Q: The target is a DNA-binding protein from Pseudomonas, possibly just one domain of it: MELSKAVGAALKEIRESKGLTQEDFVGVSGRTYLSEIERGLKSPTLEKLDQLAARMGVHPLELLVVCYAKRGALSQEEVVKLLLERLNVRMGKIT

The starting design is a 91-residue minibinder: MDEEVIEQFIELVVFAEAVAKSPKLSDEELVRKIEEGKRFARALGEAFLEEAGGDPEARRDIRILTYWVVDFFDEALEEGRRLREERRRRQ

Predicted starting complex, target first:
């Protein structure tokens, strides 16, 4: 999955899980622009992602974790397991 | 936005969550692991800034991501403390 499509799918999933509609983002993003982002037709800046995440009550990195899972076709739990193995090797080398 | 940069920062986010939720770590070990993670995130951010050279958009994005990761480690520390307190109260 392309990054822009993964970002859009992650945004939509989190928005829907919070019970929010696209109209709940007035002041952050217009409904048409948000719809284009969610469909992967537009790529938001990190500043825009920060604003969108804040409106949904989540940390912007939670959004990126969901995005990463969708790119790899893995569950969030599977992503955690794979990255822990890789990161433990890196952290061991630095300490 | 460089996908490789994002992937490496996401690895740290996953590490922070695992540290927070680990049943094996004491409160003191939690703090140490969080501080090590924050130092590593800052070092990684500096290395990416060196790679980016004078590209202002790349540098801005790297600084934002570094700040987000460091901030996320602080949140993970607070969550980890809360979980350990809850475990103690259940006994």
């Amino acid at each position: 999955m392309e990054l822009s499509k993964a970002v859009g799918a992650a945004l939509k999933e989190i928005r829907e899980s919070k019970g929010l509609t696209q109209e709940d983002f007035v002041g952050v993003s217009g409904r048409t622009y948000l719809s284009e982002i969610e469909r992967g037709l537009k790529s938001p800046t990190l500043e825009k992602l920060d604003q969108l995440a804040a409106r949904m009550g989540v940390h912007p990195l939670e959004l990126l974790v969901v995005c990463y899972a969708k790119r790899g076709a893995l569950s969030q739990e599977e992503v955690v397991k794979l990255l822990l193995e890789r990161l433990n090797v890196r952290m061991g080398k630095i300490t | 936005m460089d996908e490789e940069v994002i992937e490496q920062f996401i690895e740290l986010v996953v590490f922070a969550e695992a540290v927070a939720k680990s049943p094996k770590l004491s409160d003191e070990e939690l703090v140490r692991k969080i501080e090590e993670g924050k130092r590593f995130a800052r070092a990684l951010g500096e290395a990416f800034l060196e790679e980016a050279g004078g590209d202002p958009e790349a540098r801005r994005d790297i600084r934002i991501l570094t700040y987000w990761v460091v901030d996320f480690f602080d949140e993970a520390l607070e969550e980890g403390r809360r979980l350990r307190e809850e475990r103690r109260r259940r006994q």

How does it sit on the target?

A: All structures and outcomes here are computed predictions, not experimental measurements. Binder helix 1 lies along the target's L61, L64, Y68, L83 and L87, with its glutamates pairing with target R71, R86 and R90. Helix 3 covers target L46, E47 and the H59 loop, while helix 2 reaches target M91 and I94.

Q: What does the first trial, Q8→F in binder helix 1, do?

A: It is predicted to be harmful. Glutamine hydrogen-bonds to target R90 and rests against it. Phenylalanine has no reliably modelled position and cannot form that bond, which may explain the setback. The starting design remains the baseline.

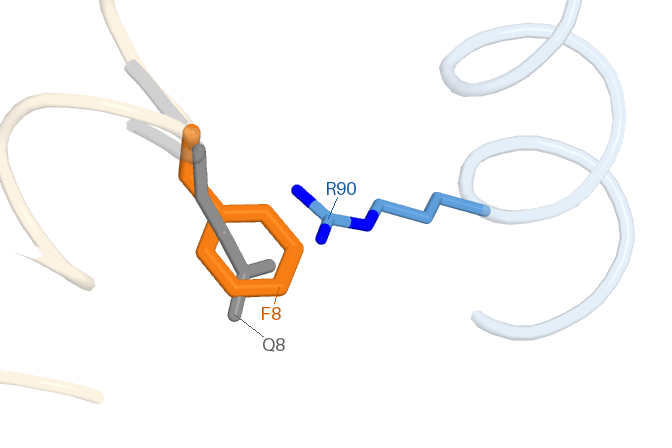
Q8→F beside target R90, with the old side chain gray, the new one orange and target residues blue. Dashes in these pictures mark polar contacts in a single prediction; the text goes by what most predictions agree on, which may be fewer bonds.

Q: And M1→F, at the binder's N-terminus?

A: This mutation is predicted to be harmless, but brings no gain and is not kept. Methionine lies against target L46, while the ring's placement is uncertain.

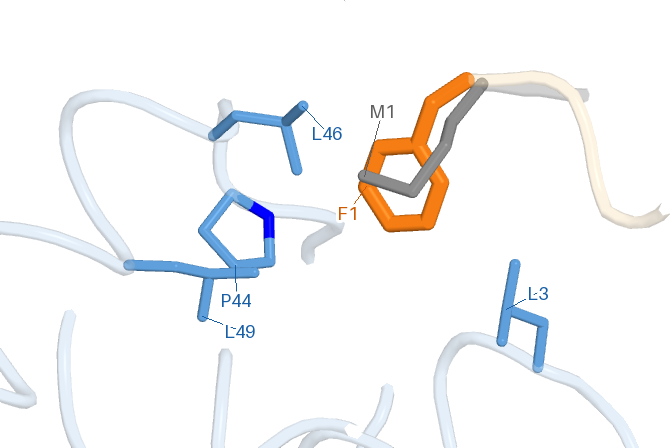
M1→F with target L3, P44, L46 and L49.

Q: What about I10→L in helix 1?

A: It is predicted to be helpful and enters the baseline. Both side chains meet target L64 and Y68, so the contacts alone don't explain the gain. Leucine generally suits helices better, and its shape may fit this hydrophobic patch more easily.

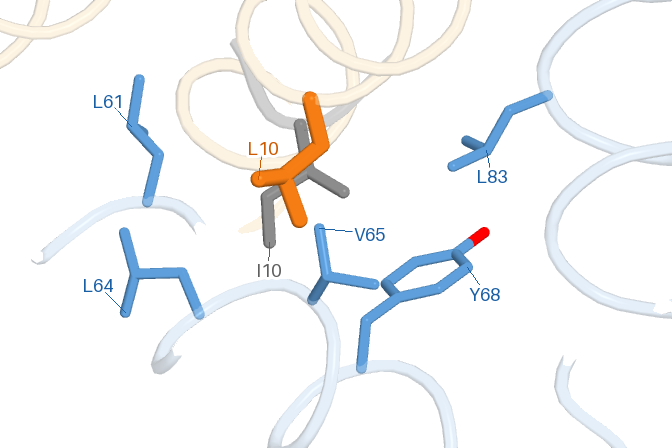
I10→L among target L61, L64, V65, Y68 and L83.

Q: How does E75→R in helix 3 fare?

A: The swap is predicted to be helpful and is carried forward. Glutamate only grazes target H59, whereas arginine settles against it, probably thanks to its longer reach.

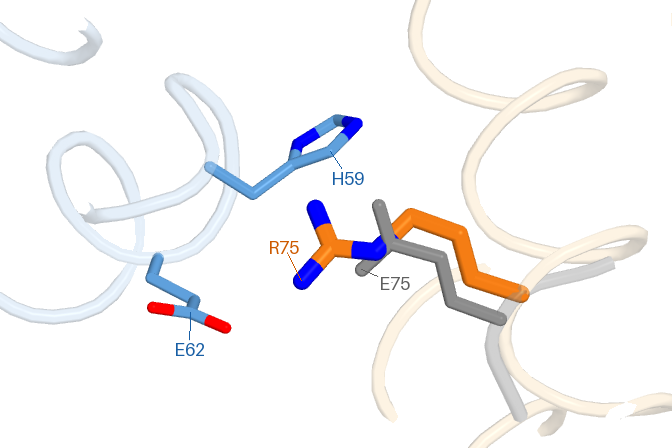
E75→R near target H59 and E62.

Q: What if V14→Y in helix 1 comes with I64→R in helix 3?

A: Together they are predicted to be very harmful, and both are dropped. Valine touches target V80, L83 and L84; tyrosine leaves L84 and adds V65 and V79. Arginine keeps isoleucine's contacts with target L46 and E47 and pairs with D50, but binder E7 and R60 lose salt bridges to target R86 and E47, respectively. The bulkier residues may shift the helices, though neither can be blamed alone.

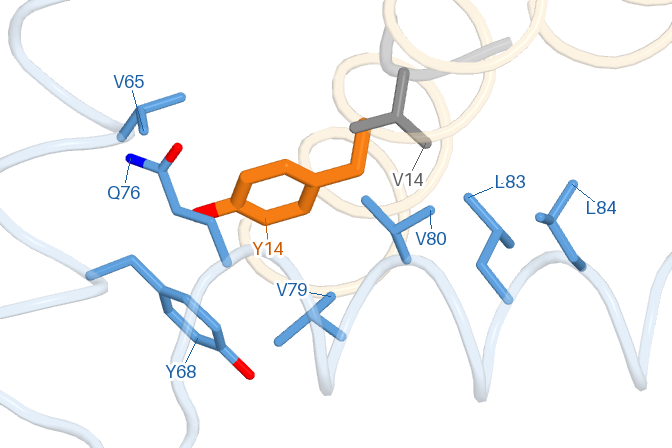
V14→Y amid target V65, V79, V80, L83 and L84.

Q: What comes of F40→M in helix 2?

A: It is predicted to be helpful and joins the baseline. By this stage phenylalanine has no consistent hold on the target, while methionine reaches target M91, perhaps because it is more flexible.

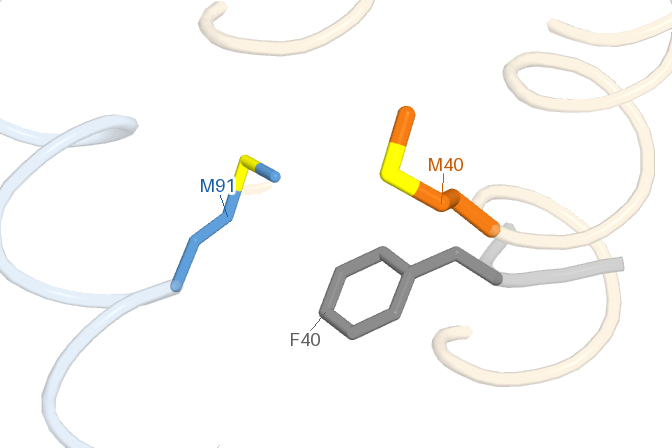
F40→M next to target M91.

Q: And V14→A in helix 1?

A: Alanine is predicted to be helpful and stays. It retains valine's contacts with target V80, L83 and L84, while binder L10 gains target L83 and binder L12 gains target L87. A smaller side chain plausibly lets the helix sit closer, which would also fit the trial containing Y14.

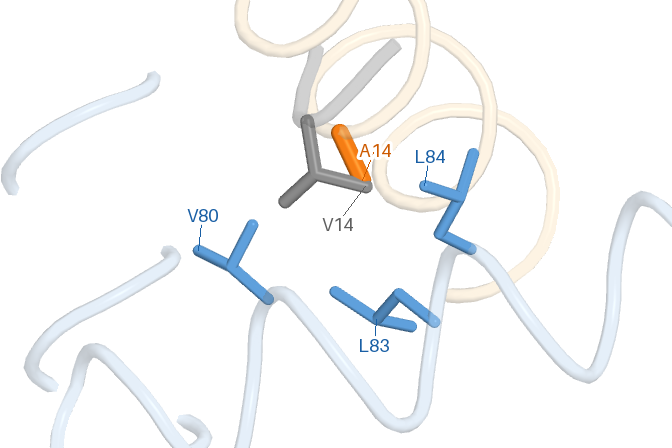
V14→A facing target V80, L83 and L84.

Q: How about E17→I in helix 1 with V69→S in helix 3?

A: The pair is predicted to be helpful, and both are kept. Isoleucine rests on target V80, a nonpolar neighbour that glutamate hardly reaches. Serine mostly gives up valine's contact with target L61. Meanwhile, binder W68 leaves target L64, meets H59, and gains a hydrogen bond to D50 and a backbone one with H59. The credit cannot be divided between the mutations.

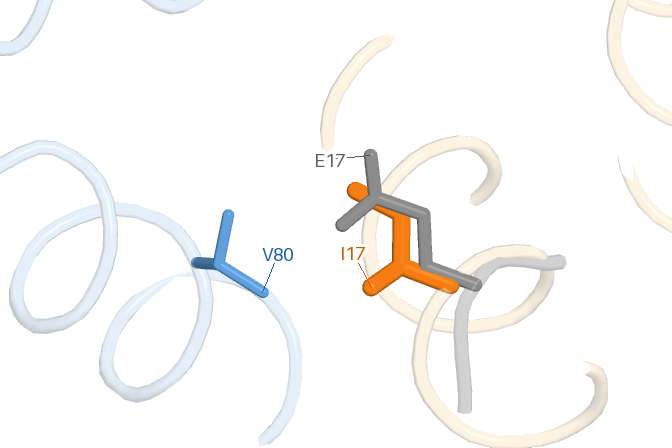
E17→I beside target V80.

Q: What does E11→I do in helix 1?

A: It is predicted to be harmful, so E11 stays. Isoleucine still touches target L83, R86 and L87, but forfeits the salt bridges to R86 and R90, and binder E4 loses its own to R90. Charge pairing seems to matter here beyond packing.

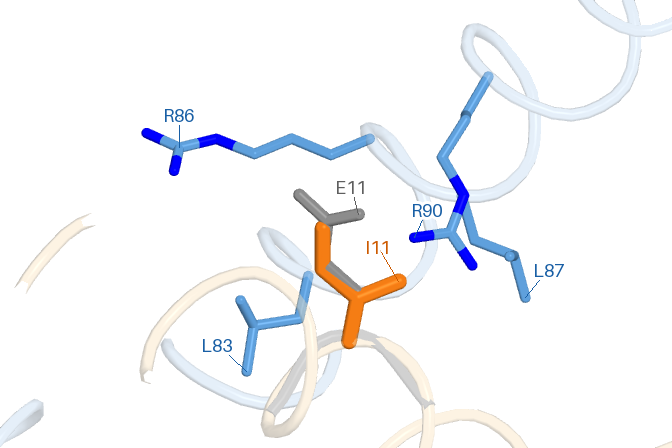
E11→I with target L83, R86, L87 and R90.

Q: And E3→Y in helix 1 plus D71→L in helix 3?

A: This combination is predicted to be very harmful and is discarded. Tyrosine hydrogen-bonds to the backbone of target L3 but replaces the salt bridge to R71 with simple packing. Leucine cannot make aspartate's hydrogen bond to target H59, and binder W68 loses its bond to target D50. A new salt bridge from binder R75 to target E62 apparently cannot compensate, though each mutation's share is unknown.

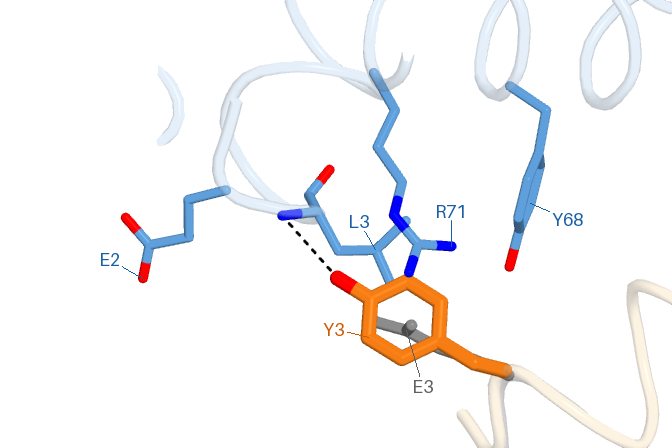
E3→Y near target E2, L3, Y68 and R71.

Q: What about I6→Y and I17→W, both in helix 1?

A: They are predicted to be harmless, leaving the baseline as it is. Either residue at position 6 only skims the target. Tryptophan extends beyond target V80 to E62 and V65, but binder M1, E3 and R60 lose packing, so gains and losses may cancel.

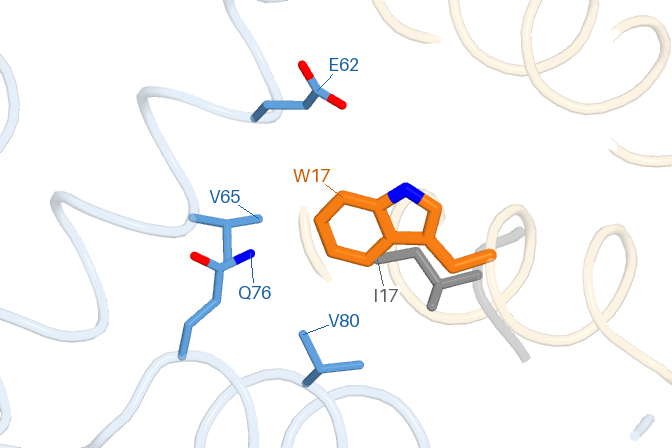
I17→W with target E62, V65, Q76 and V80.

Q: How does R60→L in helix 3 turn out?

A: It is predicted to be neutral and is not adopted. Leucine still leans on target E47 without arginine's salt bridge, suggesting that this charge pair contributes little.

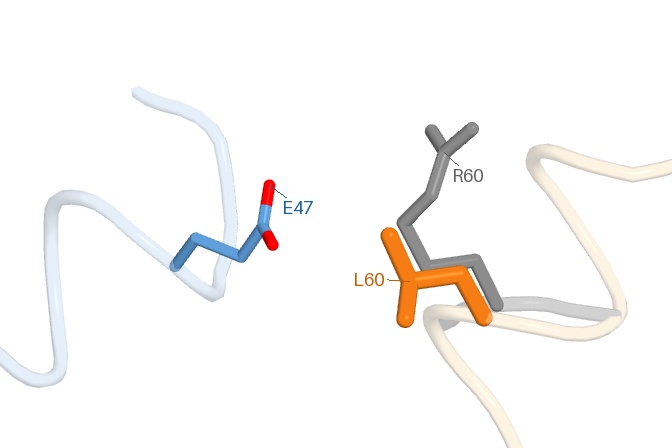
R60→L beside target E47.

Q: What of E7→I in helix 1 with D61→E in helix 3?

A: These are predicted to be harmless, though neither is retained. Isoleucine stays on target Y68 and touches R86, but loses the salt bridges to R71 and R86. Binder E4 switches from target R90 to R86, possibly compensating. Either acid at position 61 contacts target L46.

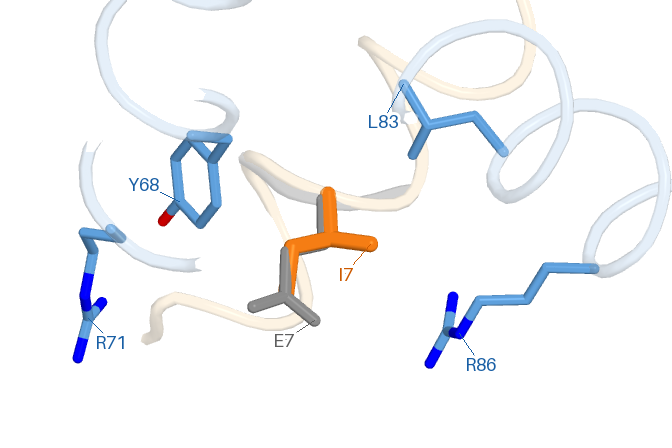
E7→I among target Y68, R71, L83 and R86.

Q: And E3→K with F15→V, both in helix 1?

A: The pair is predicted to be harmful, so the baseline holds. Lysine puts a positive charge beside target R71, where glutamate forms a salt bridge. Valine scarcely reaches target L84 and L87, which phenylalanine covers, and binder L12 loses L87 too. Repulsion, lost packing or both could be responsible.

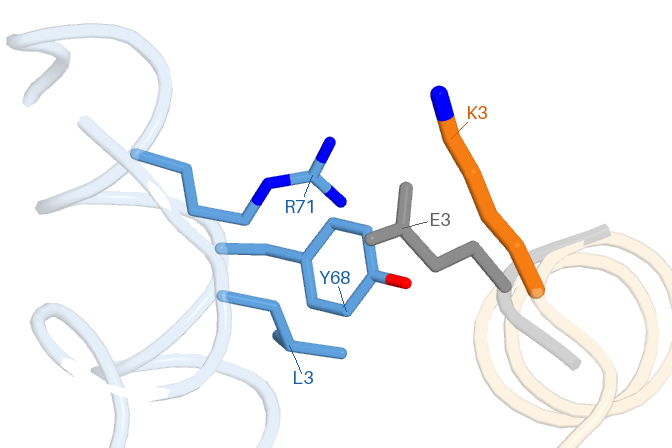
E3→K near target L3, Y68 and R71.

Q: What happens with S69→Y in helix 3?

A: Tyrosine is predicted to be very harmful, and serine stays. The ring presses on target L61, which serine merely brushes. Despite some new contacts elsewhere, binder E3 loses target L3, and binder E4 and Q8 lose interactions with target R90. The bulk may push the binder out of position.

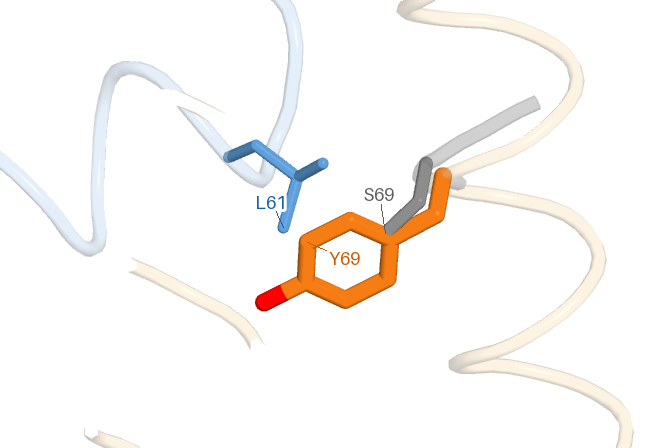
S69→Y next to target L61.

Q: And F15→Y in helix 1?

A: It is predicted to be harmless but is not taken up. Both rings cover target L84 and L87, so the hydroxyl seems to add little. Binder M1 slips off target L46 at no evident cost.

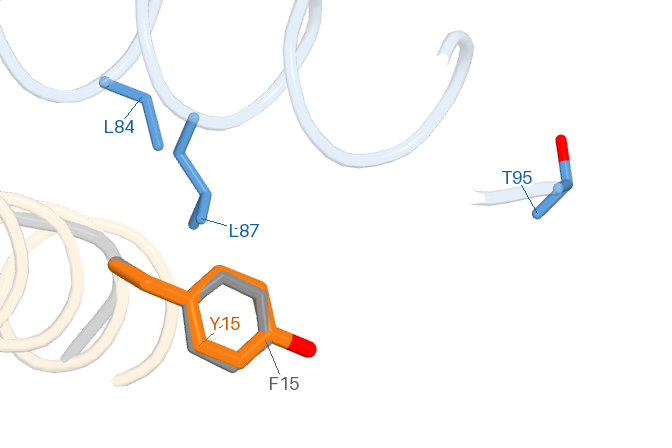
F15→Y with target L84, L87 and T95.

Q: Which design is best overall?

A: The one carrying I10→L, V14→A, E17→I, F40→M, V69→S and E75→R. It is predicted to be far better than the start, with a confidently modelled interface, although M40 is not among its steady contacts.

Its sequence is: MDEEVIEQFLELVAFAIAVAKSPKLSDEELVRKIEEGKRMARALGEAFLEEAGGDPEARRDIRILTYWSVDFFDRALEEGRRLREERRRRQ

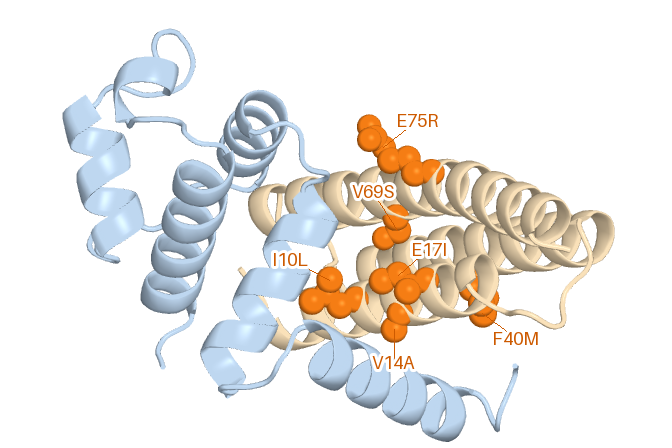
The final complex, with the target pale blue, the binder pale orange and side chains that differ from the start as orange spheres.

Q: What does this target want from a binder?

A: In helix 1, the predictions favor a hydrophobic face: leucine at 10, a small residue at 14, an aromatic ring at 15 and probably a nonpolar residue at 17. They also favor acids facing the target's arginines, most clearly at 11 and probably at 3, while the charges at 7 and 60 look dispensable. In helix 2, methionine is preferred to phenylalanine at 40.

In helix 3, binder I64 and L65 cover target L46, and binder W68, D71, F72 and R75 gather around target H59, with a small residue apparently preferred at 69. The predictions argue against bulk at 69 and probably 14, and against trading the polar contacts at 8 and 11 for hydrophobic side chains.